The target, a DNA alkylation repair protein: MPLDEIEKLLEQDIHEARAGAVKIMALQAQKKKTTEDRRRELYELYLRRHDRINNWDLVDLGAGRVVGGWLMDKPRDPLYDLARSENMWERRTAIVATSAFIREGQLDDTFAIAEILLHDKEDLIHKAVGGWVRDAGRSSRERLLAFLDEHAATMPRTALRYAIEHLGKEQRAYYLRLRDSVSPK

The starting design, a 68-residue minibinder: SDDLRLIRLRDIISDLKDFPDAFLVIYRGELLAFIVVEKGKLKEILEDIEDEDEKRKFIELVKRKLGL

Predicted structure:
Amino acid sequence: MPLDEIEKLLEQDIHEARAGAVKIMALQAQKKKTTEDRRRELYELYLRRHDRINNWDLVDLGAGRVVGGWLMDKPRDPLYDLARSENMWERRTAIVATSAFIREGQLDDTFAIAEILLHDKEDLIHKAVGGWVRDAGRSSRERLLAFLDEHAATMPRTALRYAIEHLGKEQRAYYLRLRDSVSPK
Amino acid sequence: SDDLRLIRLRDIISDLKDFPDAFLVIYRGELLAFIVVEKGKLKEILEDIEDEDEKRKFIELVKRKLGL
């Protein structure tokens, strides 16, 4: 499907049309025979039309394959710009895109962006941060525990509950107890 | 039961160019695939179904739904 037709789907008010557009972009981006120029064009379209990619499920459909996949062998500076955006959906894209790196055993950007977003005002950012540090922890339990040792006492409770979901009962109780009169959530 | 929904792109884009007939495929509430139909055949299937048996069953369901 040509890029100009994908963009027409993104312009629709119907959620399923916009979800379809982002899904097509993600499916094209992951396809082995897709050229590097095409992956770049998909990445650029995603960022340029983030005004239409304005929901958590739209971000979660595309950020990993379209944004993370493109940046896999490139400087990650664009993710750090997104993490500091005034647009919460761009901030969510920053952390969700790191899922592509986790699959290749690269965890640094997940934890670095998680620290930038840790005290974000938006609940849907807390959930994304908690979920992706949890998934990074499947690749390195040590890195997850180090992050929690530093942050569990002060981090938002929603993010903590997501991050510790797969820890054993005693470890979960330990990290939940580290908060005293701590961050609301 | 029929857990498969097709959304035809011509039904939601009024000015779609001379692009072949194309569909978004929702299966059990999840958007799984994009398909293109040309000259009564499935010309292109973009999907992320990993299991080959599930993929084959999925393609058969799509063909039946489209009358192919």
């Amino acid at each position: 499907m040509p890029l100009d037709e994908i963009e027409k789907l993104l312009e629709q008010d119907i959620h399923e049309a916009r979800a379809g557009a982002v899904k097509i972009m993600a499916l094209q981006a992951q396809k082995k025979k897709t050229t590097e120029d095409r992956r770049r064009e998909l990445y650029e379209l995603y960022l340029r039309r983030h005004d239409r990619i304005n929901n958590w499920d739209l971000v979660d459909l595309g950020a990993g394959r379209v944004v993370g996949g493109w940046l896999m062998d490139k400087p990650r500076d664009p993710l750090y710009d997104l993490a500091r955006s005034e647009n919460m959906w761009e901030r969510r894209t920053a952390i969700v895109a790191t899922s592509a790196f986790i699959r290749e055993g690269q965890l640094d950007d997940t934890f670095a962006i998680a620290e930038i977003l840790l005290h974000d005002k938006e609940d849907l950012i807390h959930k994304a941060v908690g979920g992706w540090v949890r998934d990074a922890g499947r690749s390195s339990r040590e890195r997850l525990l180090a992050f929690l040792d530093e942050h569990a006492a002060t981090m938002p409770r929603t993010a903590l509950r997501y991050a510790i979901e797969h820890l054993g009962k005693e470890q979960r109780a330990y990290y939940l107890r580290l908060r005293d009169s701590v961050s609301p959530k | 039961s029929d857990d498969l929904r097709l959304i035809r792109l011509r039904d939601i884009i009024s000015d779609l160019k001379d692009f072949p007939d194309a569909f978004l495929v929702i299966y059990r509430g999840e958007l799984l695939a994009f398909i293109v139909v040309e000259k009564g055949k499935l010309k292109e299937i973009l999907e992320d179904i990993e299991d080959e048996d599930e993929k084959r069953k999925f393609i058969e369901l799509v063909k039946r739904k489209l009358g192919l």

The site lies mostly on helices near the target's N-terminus. There, Met1, Leu9, Ala17, Gly20, Ile24 and Leu27 offer nonpolar surface among the charged Glu5, Lys8, Glu16, Lys23, Lys31 and Arg65. Every structure and outcome here is computed, and none comes from a measurement. Each variant carries replacements in the template, the best binder so far, which is initially the starting design.

What does L31R+F34W do?

Result: The modelled interface deteriorates sharply. In the template, binder Leu31 rests against target Ala19 and Lys23, while binder Phe34 meets target Met1 and Ile24. The variant cannot be placed reliably. Added charge or bulk may spoil this nonpolar packing.

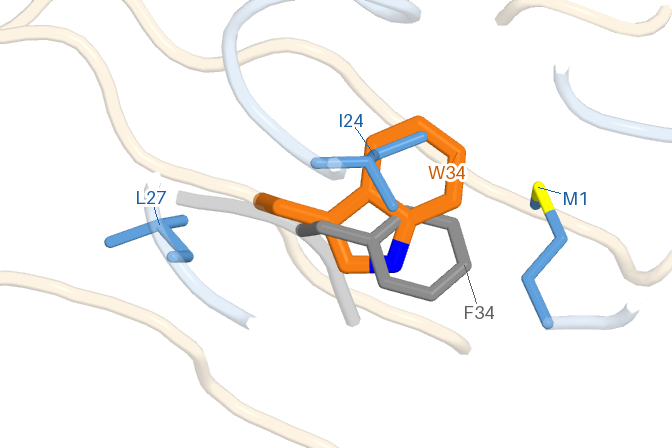
F34W beside target Met1, Ile24 and Leu27, with the old side chain gray, the new one orange and target residues blue. These views use one predicted model apiece and draw its polar contacts as dashes; the discussion ignores those that don't recur across predictions.

How does L16Y+L24Y fare?

Result: The modelled interaction gets weaker. Binder Leu16 originally contacts target Glu5, and binder Leu24 covers target Gly20 and Ile24. Glycine permits a close approach that may leave little room for tyrosine, but the variant has no dependable pose to confirm this.

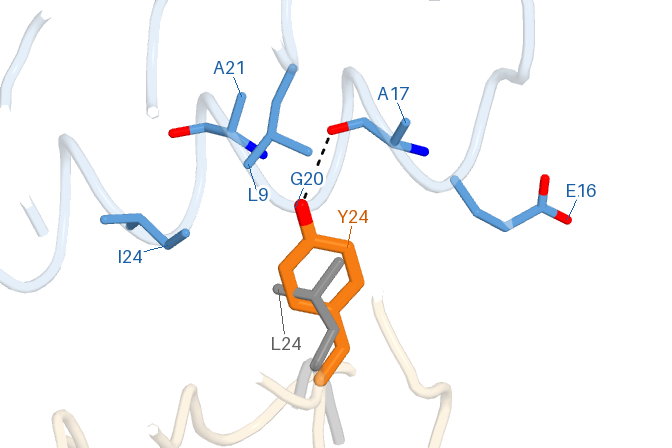
L24Y with target Ala17, Gly20 and Ile24.

What happens with L9W+I13Y?

Result: The modelled interface deteriorates. In the template's loop, Leu9 touches target Met1 and Leu9, and binder Ile13 touches target Lys8 and Leu9. Aromatic rings may be too large here, although the variant's placement is uncertain.

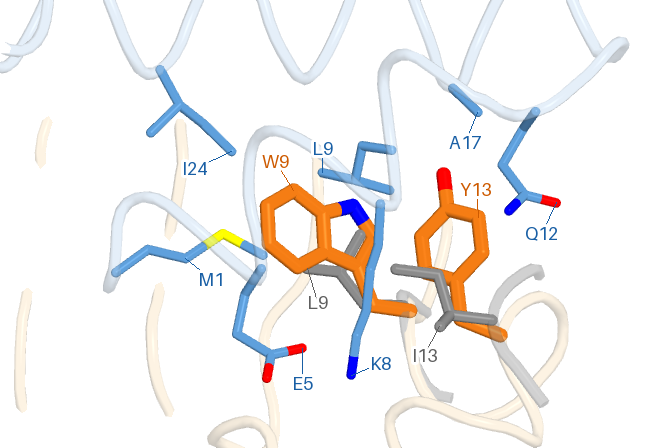
L9W+I13Y laid onto the template's pose, near target Met1, Lys8 and Leu9.

What is the effect of L16F+E44I?

Result: The modelled interaction gets much weaker. Binder Leu16 lies against target Glu5, while binder Glu44 only grazes target Lys31. No trustworthy pose emerges after the replacements. A rigid ring in the loop could be responsible, as could losing a negative charge near lysine.

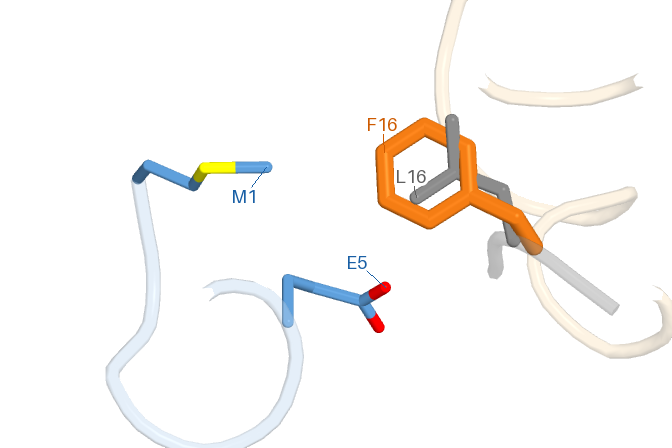
L16F with target Met1 and Glu5.

How does K17R+F19L compare?

Result: The modelled interface is essentially unchanged, and the template stays. Binder Lys17 brushes target Glu5, whereas arginine finds no lasting partner. Binder Phe19 sits against target Met1 and Pro2, whereas leucine hardly reaches Met1. The contacts do not explain why this thinner packing is tolerated.

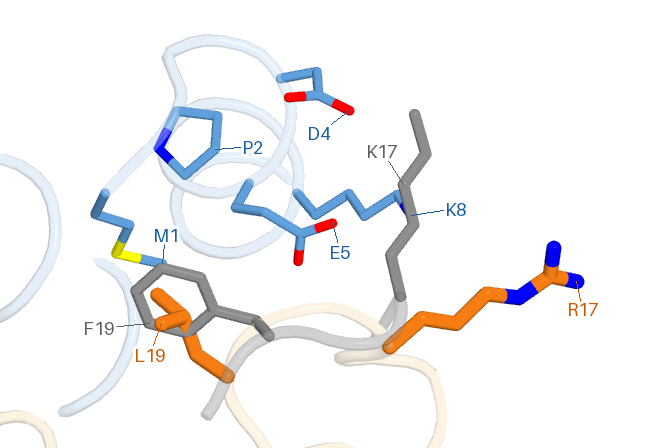
K17R+F19L near target Met1, Pro2 and Glu5.

What follows from D15E+D48Q?

Result: The modelled interface deteriorates greatly. Binder Asp15 lightly touches target Lys8, while binder Asp48 forms salt bridges with target Lys23 and Arg65 and leans on target Leu27. Neutral glutamine cannot supply that charge pairing. This is a plausible cause, but the replacement is not isolated and the variant's pose is unresolved.

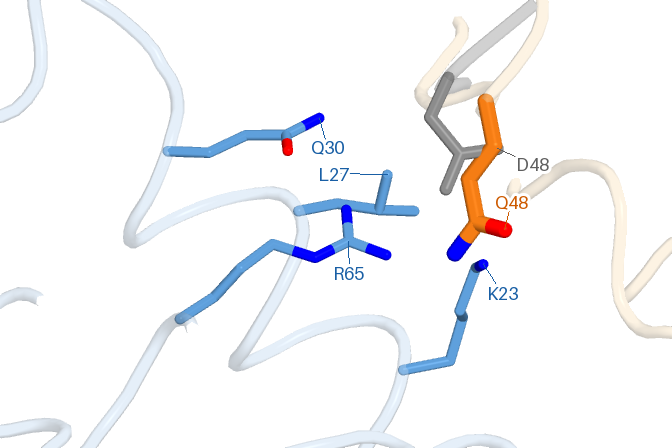
D48Q laid onto the template's pose, with target Lys23, Leu27 and Arg65.

What does I13V+L32V do?

Result: The modelled interface improves, and this variant becomes the template. Binder Ile13 contacts target Lys8 and Leu9; the smaller valine contacts target Leu9 and Gln12. Binder position 32 skims target Lys23 and Leu27 with either side chain. Valine may let the loop around position 13 settle closer, but neither replacement can be credited alone.

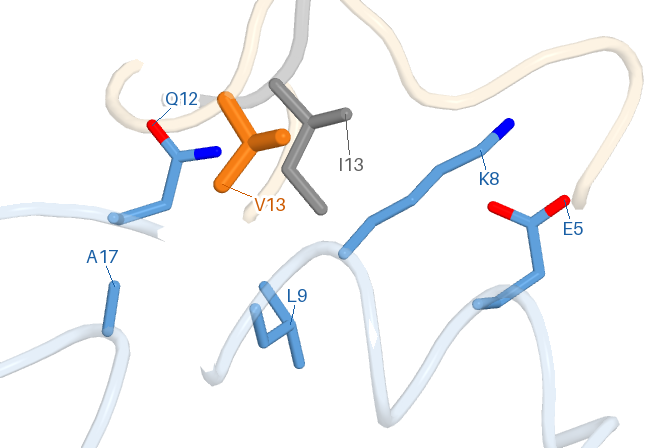
I13V with target Lys8, Leu9 and Gln12.

How does V13I+F19M fare?

Result: The modelled interaction gets weaker. Binder Ile13 keeps valine's partners, target Leu9 and Gln12. Binder Met19 retains target Met1 but exchanges Pro2 for Glu5, and binder Asp15 stops packing against target Lys8. The larger isoleucine or the flexible methionine may shift the loop.

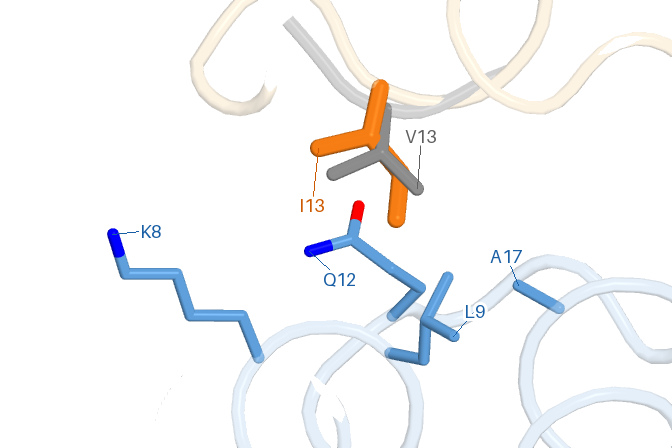
V13I with target Lys8, Leu9, Gln12 and Ala17.

What happens with L16V+L31D?

Result: A large deterioration of the modelled interface follows. Valine shortens the binder side chain facing target Glu5, and aspartate puts a charge where leucine meets target Ala19 and Lys23. No reliable pose remains. Variants with either charge at binder position 31 fare badly, suggesting a nonpolar preference, although each carries another replacement.

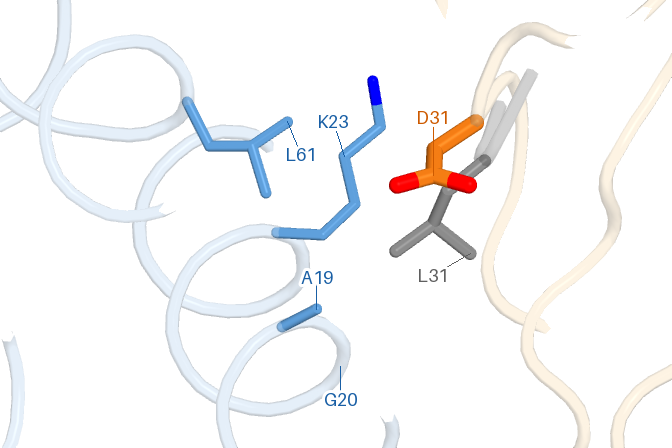
L31D with target Ala19, Gly20 and Lys23.

How does F19L+L46N compare?

Result: The modelled interface deteriorates. Binder Asn46 keeps leucine's contacts with target Leu27 and Lys31 and adds a hydrogen bond to that lysine. However, binder Leu19 only grazes target Met1, Glu5 and Leu9, where phenylalanine covered Met1 and Pro2. Binder Asp15 loses its backbone hydrogen bond and packing with target Lys8, and binder Leu16 leaves target Glu5. A looser loop may outweigh the new bond.

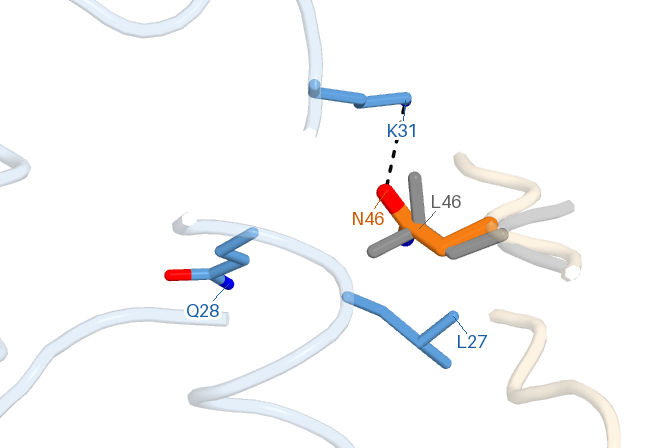
L46N with target Leu27, Gln28 and Lys31.

What is the effect of E30R+K43P?

Result: The modelled interaction gets stronger, and both replacements join the template. Neither position holds a lasting contact with the target before or after, so contacts do not explain the gain. Proline might stiffen its binder loop, or the altered surface charge might help.

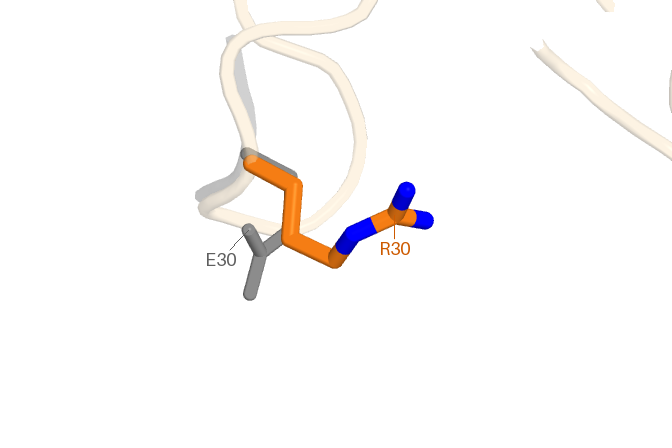
E30R, with no target residue close enough to draw.

What follows from I12F+E47D?

Result: The modelled interface deteriorates markedly. Binder Ile12 rests on target Ala17, but phenylalanine meets target Ile14 instead. Binder position 47 stays marginal beside target Leu27 and Gln30. Binder Ile7 and Asp48 lose packing against target Glu16 and Leu27 respectively, and binder Asp15 loses its backbone bond to target Lys8. The ring may displace the binder.

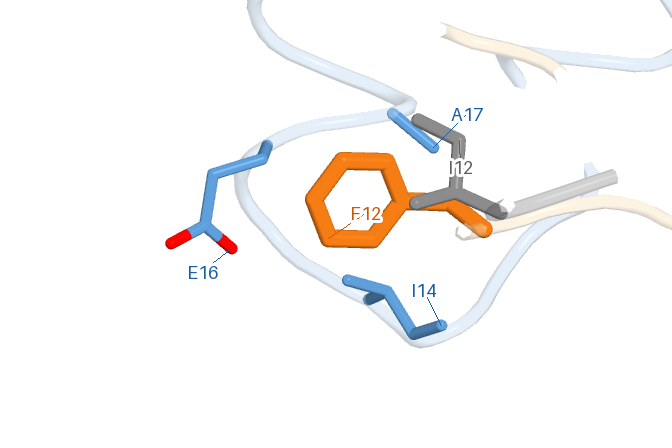
I12F with target Ile14, Glu16 and Ala17.

What does I12F+D18Y do?

Result: The modelled interaction gets far weaker. Binder Phe12 keeps target Ala17 and adds Leu9, Ile14 and Glu16. Binder Tyr18, replacing an unengaged aspartate, reaches target Met1, Pro2 and Glu5, and both it and binder Lys17 form backbone hydrogen bonds to that glutamate. Binder Ile7 again loses target Glu16. With so much added contact, the drop is poorly explained, though the ring at position 12 may strain the fit.

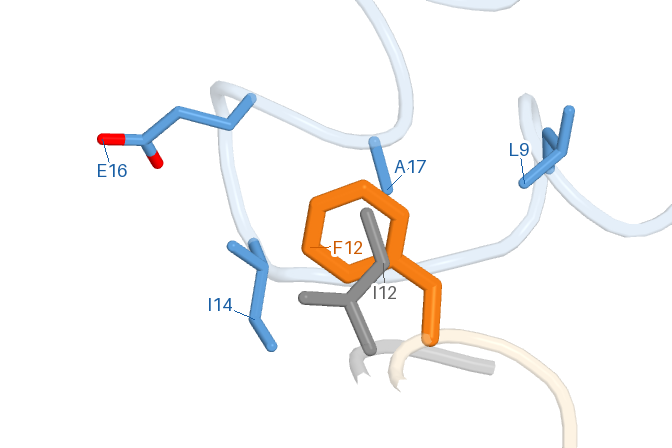
I12F with target Leu9, Ile14, Glu16 and Ala17.

How does I12F+L46E fare?

Result: The modelled interface deteriorates severely. Binder Phe12 trades target Ala17 for Ile14. Binder Glu46 forms a salt bridge with target Lys31 but gives up leucine's packing there and on target Leu27. Binder Asp15 also loses its backbone bond to target Lys8, and binder Leu24 parts from target Ile24. The charge pair apparently cannot offset these losses.

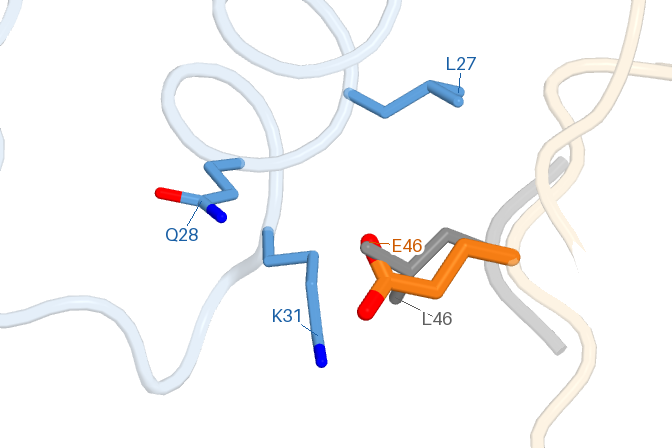
L46E with target Leu27, Gln28 and Lys31.

What happens with D18Y+L46E?

Result: The modelled interaction becomes much weaker. Binder Tyr18 merely brushes target Glu5, little more than aspartate offered. Binder Glu46 lies against target Lys31 and pairs with its charge, but again abandons target Leu27. Binder Leu9 gains packing with target Met1, and binder Lys17 a backbone bond to target Glu5. Uncovering target Leu27 may be costly, though tyrosine could also contribute.

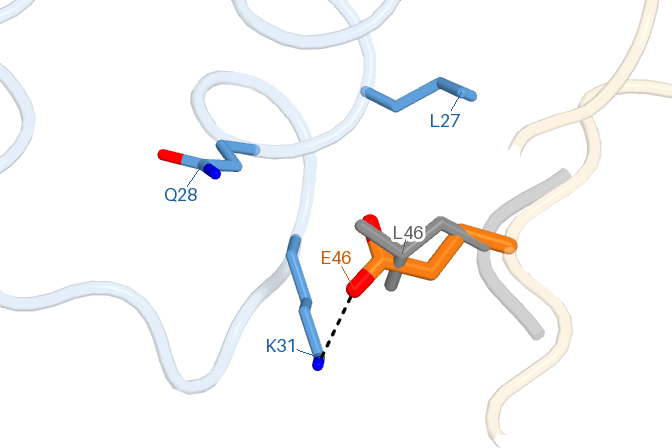
L46E beside target Leu27, Gln28 and Lys31.

The best design carries I13V+L32V+E30R+K43P, and its modelled interface is confidently predicted and greatly improved over the start: SDDLRLIRLRDIVSDLKDFPDAFLVIYRGRLVAFIVVEKGKLPEILEDIEDEDEKRKFIELVKRKLGL

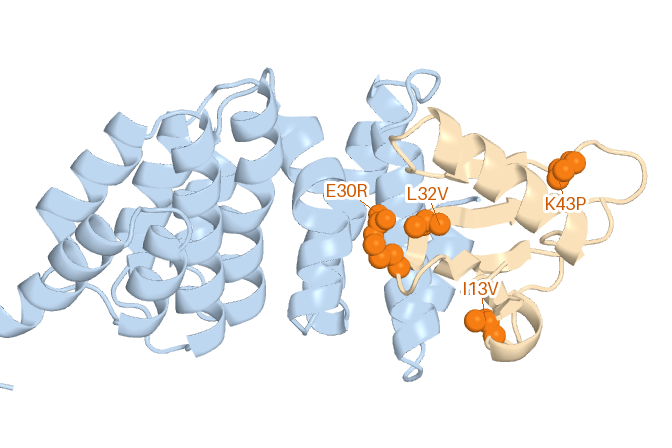
The final complex, with the target pale blue, the binder pale orange and side chains differing from the start as orange spheres.

The predictions favor modest aliphatic side chains across this site. Binder Ile7, Leu9, Ile12 and Val13 cover target Leu9, Gln12, Glu16 and Ala17, while binder Leu16 meets target Glu5. Binder Leu24, Leu31 and Leu46 follow the target from Ala19 to Lys31. Binder Phe19 and Phe34 supply aromatic packing around target Met1, although leucine at position 19 is tolerated in one pairing.

Among polar contacts, the predictions favor keeping binder Asp48 paired with target Lys23 and Arg65, and binder Asp15 in its backbone bond with target Lys8. They disfavor aromatics at binder positions 9, 12, 13, 16, 18 and 24, tryptophan at 34, charge at 31 and polar residues at 46. Because the replacements come in pairs, each single-position preference remains an inference.